The target is a type II toxin-antitoxin system PemK/MazF family toxin.

Target sequence: MKPYQRGDVVIIDVPIPASGHVQGGKRPWVIVQNNMGNQFSPTSIVVPLTTKMKRLEMPTHVAFVWENLEQSMVECEQVRVIDITEDWKYVCTLPPQIMSHIDTALRNAFFYGGGVTDGE

Starting nanobody, numbered sequentially along its chain: QLQLVESGGGLVQAGGSMRLSCAASGSIIVLVLGWHRQAPGKQRELVAAILASMIIYDDSVKGRFTISRDNTKNTVYLQMNSLKVEDTAVYYCARAILEGEGRRYYWGQGTQVTVSS

Backbone model:
Amino acid sequence: MKPYQRGDVVIIDVPIPASGHVQGGKRPWVIVQNNMGNQFSPTSIVVPLTTKMKRLEMPTHVAFVWENLEQSMVECEQVRVIDITEDWKYVCTLPPQIMSHIDTALRNAFFYGGGVTDGE
Amino acid sequence: QLQLVESGGGLVQAGGSMRLSCAASGSIIVLVLGWHRQAPGKQRELVAAILASMIIYDDSVKGRFTISRDNTKNTVYLQMNSLKVEDTAVYYCARAILEGEGRRYYWGQGTQVTVSS
Repeated sequence: MKPYQRGDVVIIDVPIPASGHVQGGKRPWVIVQNNMGNQFSPTSIVVPLTTKMKRLEMPTHVAFVWENLEQSMVECEQVRVIDITEDWKYVCTLPPQIMSHIDTALRNAFFYGGGVTDGE
Repeated sequence: QLQLVESGGGLVQAGGSMRLSCAASGSIIVLVLGWHRQAPGKQRELVAAILASMIIYDDSVKGRFTISRDNTKNTVYLQMNSLKVEDTAVYYCARAILEGEGRRYYWGQGTQVTVSS
């Protein structure tokens, strides 16, 4: 049994908060944590996949078709840290070309909204 | 309410080095944190960001600046080497909160970095 690696697509069941305002449930995610972290960390860094092709022009979205996945879009602005659990289900691993686009979109997620918008 | 306090700024000659610190009032483990800078007459721009082991740099500082963190001290650092006059700016530590298609920042007070030729 090996740890998941960067580029793996994994089904994760994200708990639905009692408030009901935060999206949850079972869906695929892409692992974007480096492989040193994947080997030693109890957490992972992940971005969600969706089949809804909204806002394709956003620099943080990457749409693609790969293997047995439906046409999918990664939403890199929704990157998060999540605990690794034993009930994750491996689906496939994305190729370097798609991961290169995801790398760019992750960079854009940190730079998205480059003008200042203050939180109070 | 997370509070962020920057320190370490000052005057430095071009080619020199300086280290900025950002002390947080609480845990930073799962937070998106970064350093931004604002030169006179310019918009505030992201310099470097960190989320766990993920690190992103602006191209103008890549190879010269290093962002890091110490989770036990709840502190984020920016090591700045090979400083140039164009690095002169007020440097802000920030927490980013992702709000779907938007982003909200919570800022520290800023620390001035002045690079003299």

All structures and binding outcomes here are computed, and none is measured.

The first step swaps binder Met54 to Val. In the starting design, our initial reference, this CDR2 methionine rests against target Val32, Ile45, Leu106 and Phe110. Following the swap, the complex is predicted to be far less stable, and no reliable binding pose emerges. Valine is also hydrophobic, but it is short and branches next to the backbone, so it probably cannot reach into this nonpolar patch. Met54 stays.

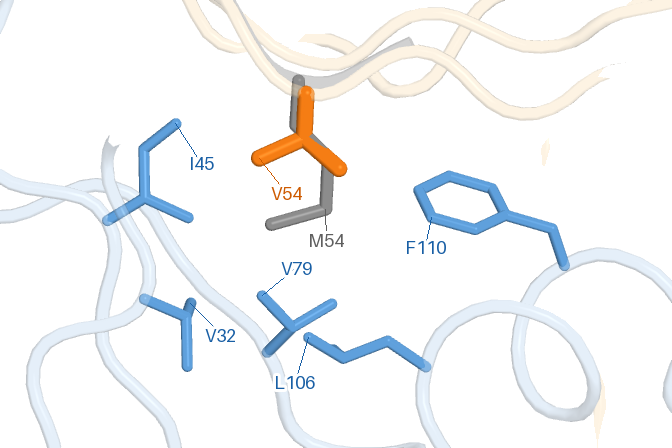
Met54 to Val overlaid on the reference pose, with the old side chain gray, the new one orange, and target Val32, Ile45, Leu106 and Phe110 blue. Each close-up shows one of several predicted models, with close polar atoms joined by dashes; a bond that most other predictions lack is treated as absent in the text.

Next comes Leu51 to Gln, at a CDR2 position that lies against target Val79 and Val81. Think of this swap as a large downgrade to predicted binding. The variant cannot be placed on the target with confidence. A likely reason is that glutamine's amide must shed water to sit beside two valine side chains that offer no hydrogen bonds in return. The reference keeps Leu51.

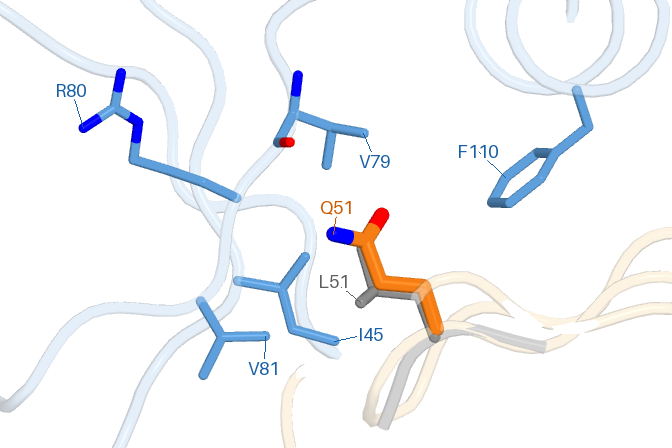
Leu51 to Gln overlaid on the reference pose, near target Ile45, Val79 and Val81.

In CDR3, Tyr105 to Gln changes a residue whose backbone hydrogen-bonds to the backbone of target Gly119. The prediction: a much worse binder, with no dependable pose. Glutamine could make the same backbone bond, so that contact does not explain the loss. The swap is dropped.

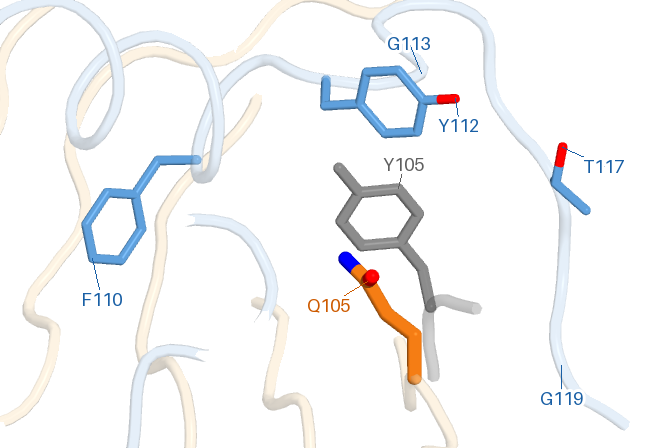
Tyr105 to Gln on the reference pose, with target Tyr112, Thr117 and Gly119.

This step pairs Leu98 to Asn with Arg103 to Ser, both in CDR3. Leu98 only grazes target Glu77 and Val79. Arg103 hydrogen-bonds to the backbone of target Ala109 and Phe110 and leans on both, as well as on Tyr112. The pair renders the binder far less potent in predicted binding, and its placement becomes uncertain. Serine is probably too short to replace arginine's contacts, but the two effects cannot be separated. Neither swap is kept.

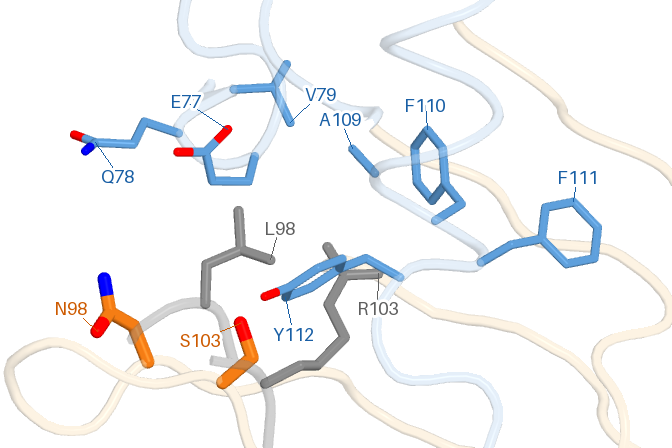
Leu98 to Asn and Arg103 to Ser on the reference pose, with target Glu77, Val79, Ala109 and Phe110.

Now take Leu98 to Gly together with Arg104 to Tyr. Both CDR3 residues make only light contact, Leu98 with target Glu77 and Val79, and Arg104 with target Thr117, Asp118 and Gly119. Engineered into the reference, the swaps greatly loosen modelled binding and leave no trustworthy pose. Glycine may make the loop too flexible, or the loss of arginine may matter. Both swaps are set aside.

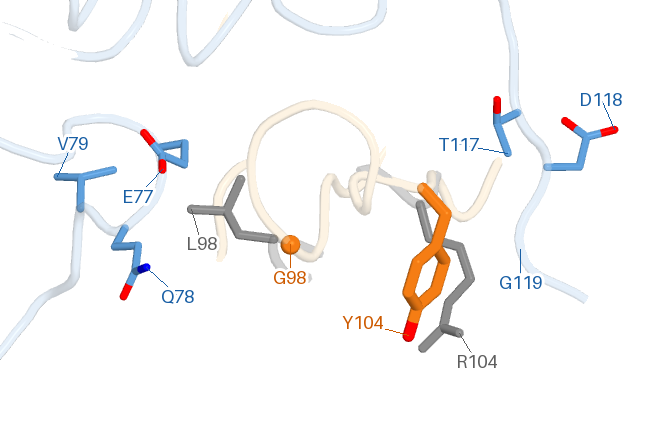
Leu98 to Gly and Arg104 to Tyr on the reference pose, with target Glu77, Val79, Thr117 and Asp118.

Arg103 to Tyr changes only the CDR3 residue that bonds to the target backbone at Ala109 and Phe110. Modelled with the target, this variant is seemingly a far weaker binder, without a settled pose. Those target residues lie near the end of a helix, where backbone carbonyls often welcome arginine's positive charge and hydrogen-bond donors. A rigid, neutral tyrosine probably cannot serve them in the same way. Arg103 remains.

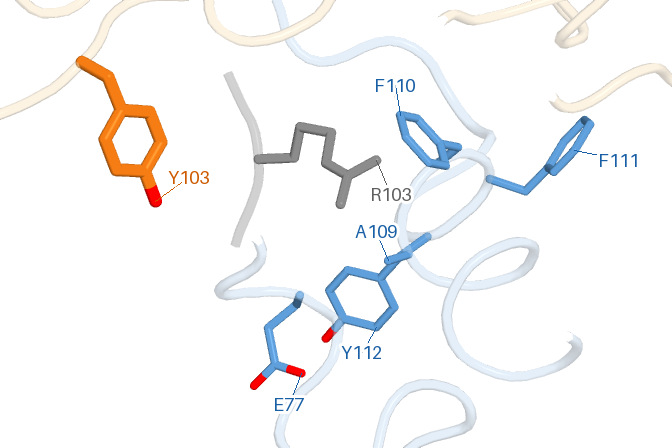
Arg103 to Tyr on the reference pose, beside target Ala109, Phe110 and Tyr112.

The next step combines Leu51 to His with Gly100 to Ala. Leu51 covers target Val79 and Val81, while Gly100 in CDR3 brushes target Glu77. Following these swaps, the computed complex is much less stable and its geometry is unresolved. A polar histidine against the valines would echo the glutamine result, although the alanine could also contribute. The reference is unchanged.

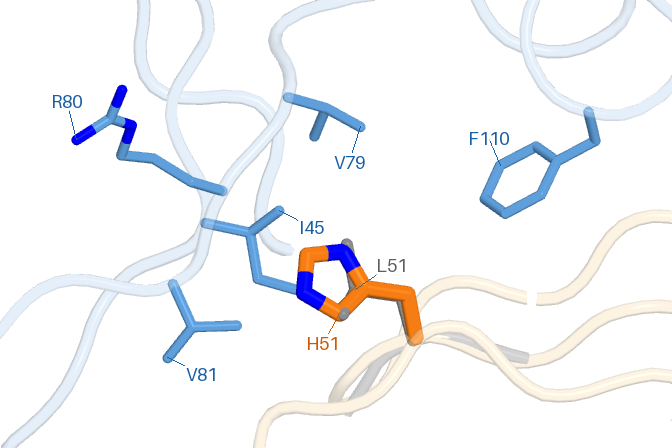
Leu51 to His on the reference pose, near target Val79, Val81 and Phe110.

Met54 to Leu returns to the CDR2 position facing target Val32, Ile45, Leu106 and Phe110. Think of it as a roughly neutral swap for predicted binding. Leucine holds on to target Ile45 and Phe110 but gives up the other contacts, and binder Trp107 parts from target Val116. Leucine reaches farther than valine, which suggests that this site needs length as well as hydrophobicity. With no clear gain, Met54 stays.

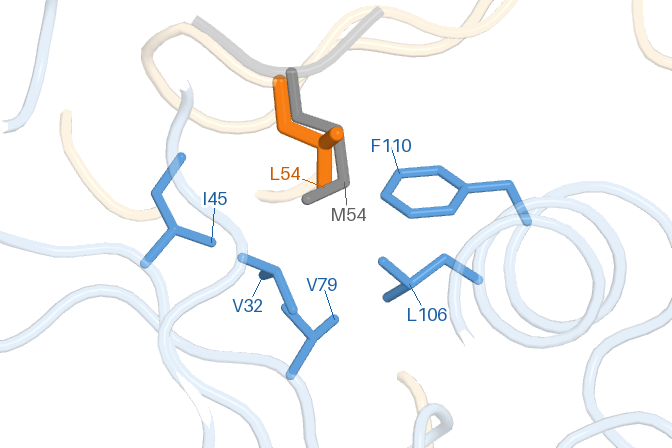
Met54 to Leu, with target Val32, Ile45, Leu106 and Phe110.

Nearby in CDR2, Ile56 to Met alters a residue touching target Arg107, Phe110 and Phe111. The computed result: a better binder. Methionine keeps contact with target Arg107 and Phe110 and trades Phe111 for Leu106. Its flexible, unbranched chain may follow the surface of this helix more comfortably. The variant becomes the reference.

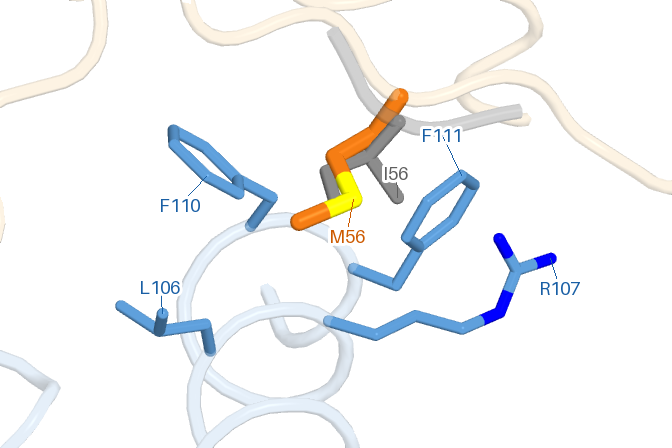
Ile56 to Met, with target Leu106, Arg107, Phe110 and Phe111.

Two CDR3 swaps follow, Leu98 to Ala and Glu101 to Asp. In the new reference, Leu98 sits against target Glu77 and Ala109, and Glu101 forms a salt bridge with target Arg55. Together they render the binder much less potent in predicted binding, with no convincing pose. Both shorten a side chain, so either could put a partner out of reach, even though aspartate preserves the charge. Neither goes forward.

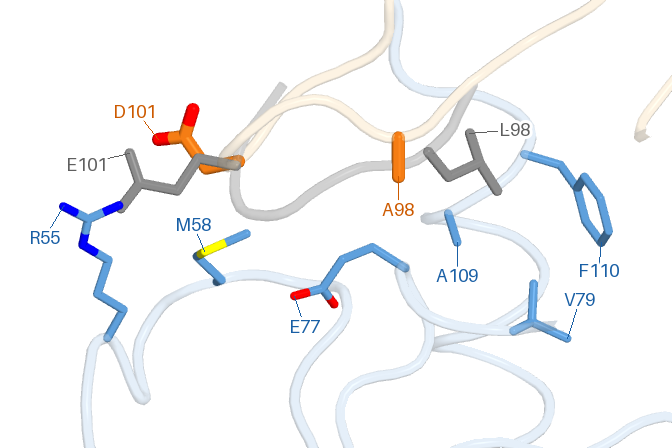
Leu98 to Ala and Glu101 to Asp on the reference pose, with target Arg55, Glu77 and Ala109.

Gly100 to Tyr changes a CDR3 residue that skims target Met58, Glu77 and Gln78. Built into the reference, it is predicted to loosen binding sharply, and the binder finds no clear placement. There may be no room for a ring, or the loop may need a backbone shape that favors glycine. Either idea is compatible with the earlier pair containing Ala100. Glycine is retained.

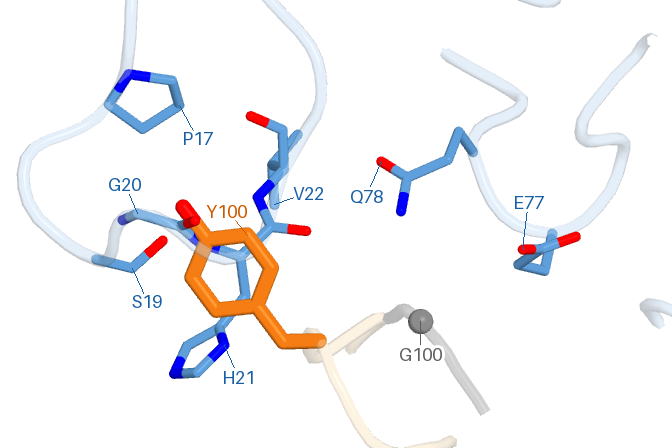
Gly100 to Tyr on the reference pose, near target His21, Val22, Glu77 and Gln78.

In CDR1, Val30 to Asn replaces a side chain resting on target Val81. The variant, modelled in complex with the target, is seemingly a stronger binder. Asn30 still touches Val81, and the contact changes lie elsewhere. Binder Glu101 and Arg103 gain backbone hydrogen bonds to target Gly115 and Thr117, respectively, and binder Arg104 meets target Gly119, while binder Trp107 leaves target Asp118. The local contact does not explain the gain, which may be indirect. Asn30 joins Met56 in the reference.

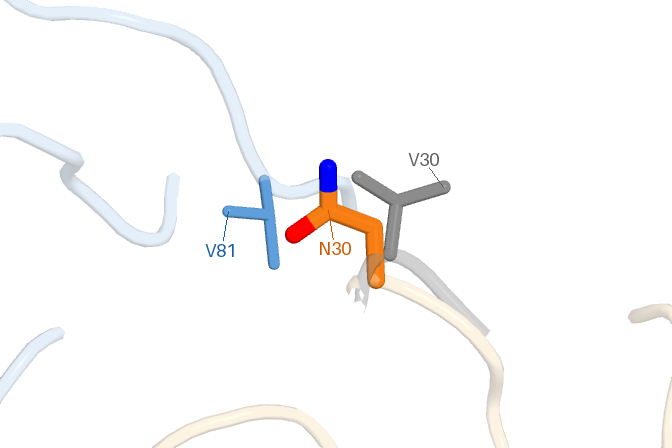
Val30 to Asn, beside target Val81.

The next step joins Ser53 to Thr in CDR2 with Ala96 to Ile in CDR3. Ser53 lies at the edge of contact with target Gln33, Asn34 and Ile45, and Ala96 has no lasting target partner. Following both swaps, the modelled complex is more stable. Thr53 hydrogen-bonds to target Gln33, while Ile96 still lacks a steady contact. In the binder's framework, Gln43 meets target Gly115, and Arg44 forms a backbone hydrogen bond with target Val116.

Some contacts of the preceding model disappear: binder Met54 with target Ile45, binder Met56 with target Phe111, and the bond from binder Glu101 to target Gly115. Threonine may hold its hydroxyl in a useful orientation, and isoleucine may brace CDR3, but neither can take sole credit. Both enter the reference.

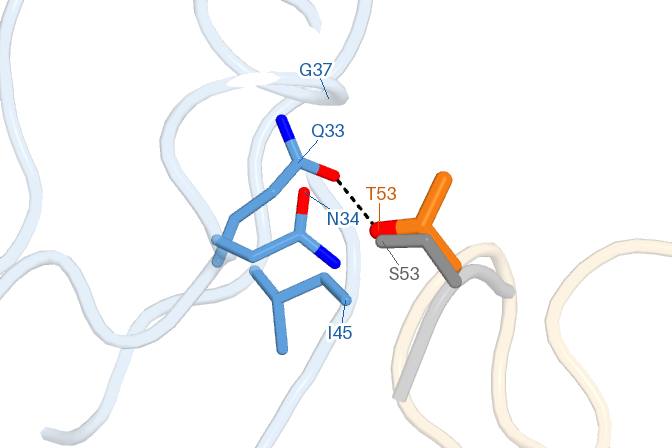
Ser53 to Thr, with target Gln33, Asn34, Gly37 and Ile45.

Leu98 to Ile moves a branch in the CDR3 side chain that now nestles against target Glu77, Ala109 and Phe110. Think of this as a downgrade to expected binding. Isoleucine touches the same residues, and binder Met54 and Met56 recover some packing, but the new framework contacts of Gln43 and Arg44 vanish. Branching closer to the backbone may nudge the loop and alter the wider fit. Leu98 stays.

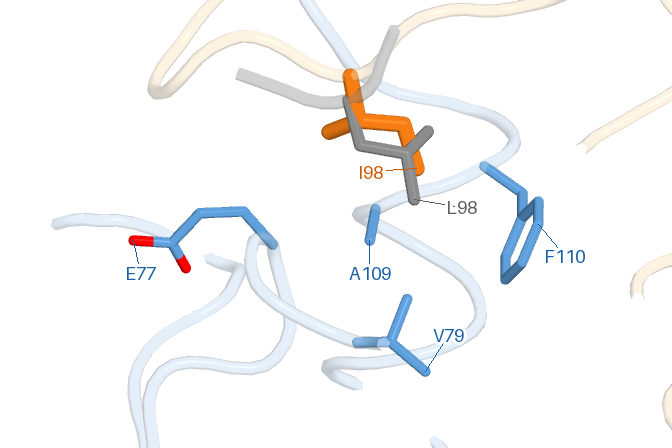
Leu98 to Ile, with target Glu77, Val79, Ala109 and Phe110.

Arg104 to Tyr now comes alone, at a CDR3 position with no persistent target contact in the reference. The prediction: a far worse binder. Tyrosine finds no steady partner either, yet the pose shifts. Binder Met54 and Met56 regain some contacts, while Gln43, Arg44 and Leu98 lose theirs with target Gly115, Val116 and Glu77, respectively. Arginine may support the interface indirectly, through loop shape or charge, and it is retained.

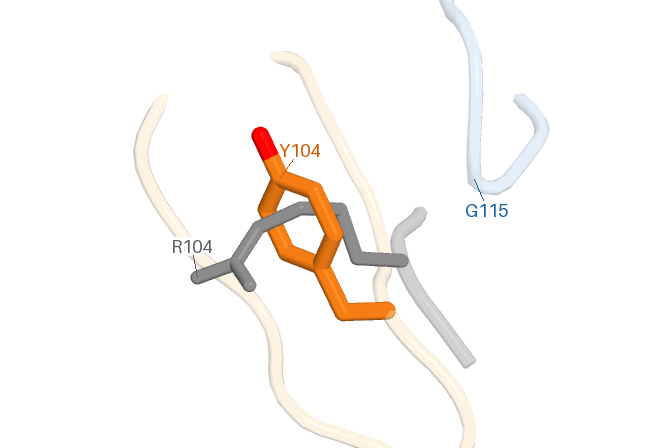
Arg104 to Tyr, with target Gly115.

Leu51 to Trp puts an aromatic ring at the CDR2 position over target Val79 and Val81. The swap renders the binder far less potent in computed binding, and no credible pose results. Tryptophan is probably too bulky. Read alongside glutamine and histidine, it suggests that this site needs both nonpolar character and moderate size. Leucine stays.

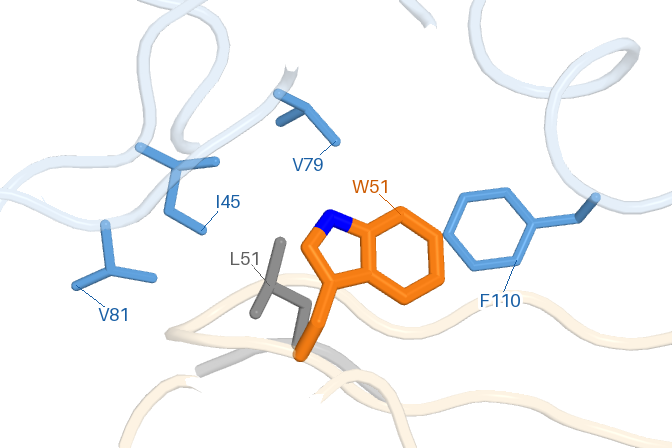
Leu51 to Trp on the reference pose, with target Ile45, Val79, Val81 and Phe110.

Another step pairs Ala52 to Lys in CDR2 with Tyr105 to Phe in CDR3. Ala52 touches target Ile45, and Tyr105 now lies against target Val116. Engineered into the reference, the pair greatly loosens predicted binding. Lys52 hydrogen-bonds to target Gln33, Ser41 and Thr43 and touches Ile45 and Val81, and binder Met54 and Glu101 regain contacts. However, Phe105 has no steady partner, and binder Thr53 and Arg44 lose their hydrogen bonds. Lysine's new bonds may not repay the cost of confining a charge, or the tyrosine hydroxyl may matter. Neither swap is kept.

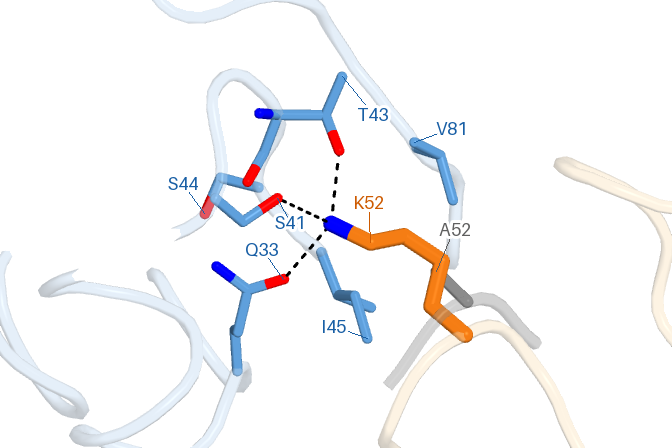
Ala52 to Lys, with target Gln33, Ser41, Thr43, Ile45 and Val81.

Now consider Thr53 to Leu with Arg103 to Phe. Thr53 in CDR2 bonds to target Gln33, while Arg103 in CDR3 rests on target Phe110 and bonds to the backbone of Tyr112. Modelled with the target, the variant appears to be a much weaker binder, and its pose is uncertain. Neither new side chain can form those hydrogen bonds. The earlier Arg103 to Tyr result makes position 103 a plausible cause, without clearing position 53. The reference stands.

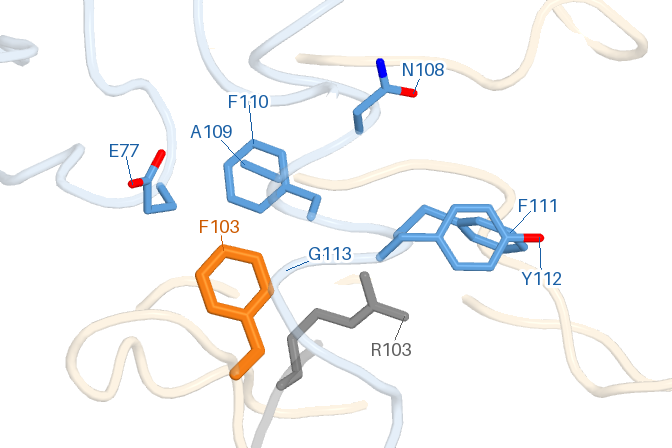
Arg103 to Phe on the reference pose, with target Ala109, Phe110 and Tyr112.

The best design in the series carries Val30 to Asn, Ser53 to Thr, Ile56 to Met and Ala96 to Ile. It is predicted to bind far better than the start, with a confidently modelled interface.

Final sequence: QLQLVESGGGLVQAGGSMRLSCAASGSIINLVLGWHRQAPGKQRELVAAILATMIMYDDSVKGRFTISRDNTKNTVYLQMNSLKVEDTAVYYCARIILEGEGRRYYWGQGTQVTVSS

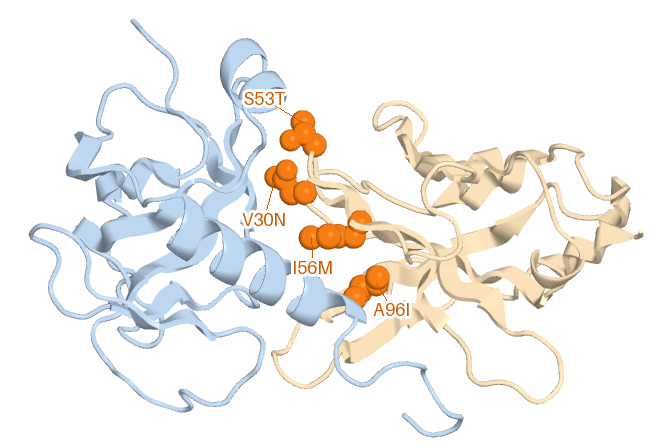
The whole final complex, with the target pale blue, the binder pale orange, and side chains that differ from the start as orange spheres.

For this target, the predictions favor a hydrophobic binder surface around the helix bearing Leu106, Phe110 and Phe111. Binder Val32, Leu46, Ala49, Met54, Met56 and Leu98 supply it. Methionine or leucine suits position 54, and isoleucine ranks below methionine at 56 and below leucine at 98. Beside this surface, binder Leu51 offers a medium-sized nonpolar side chain to target Val79 and Val81, and asparagine is preferred to valine at binder position 30.

Polar contacts complete the favored interface: binder Arg103 bonds to the target backbone, binder Asp59 pairs with target Arg107, and binder Thr53, favored in combination with Ile96, bonds to target Gln33. In the binder, the predictions argue against a short side chain at 54, a polar or bulky one at 51, and an aromatic in place of Arg103. They also favor keeping Gly100, Arg104 and Tyr105, where modest or absent contacts give little warning of how much a swap can cost.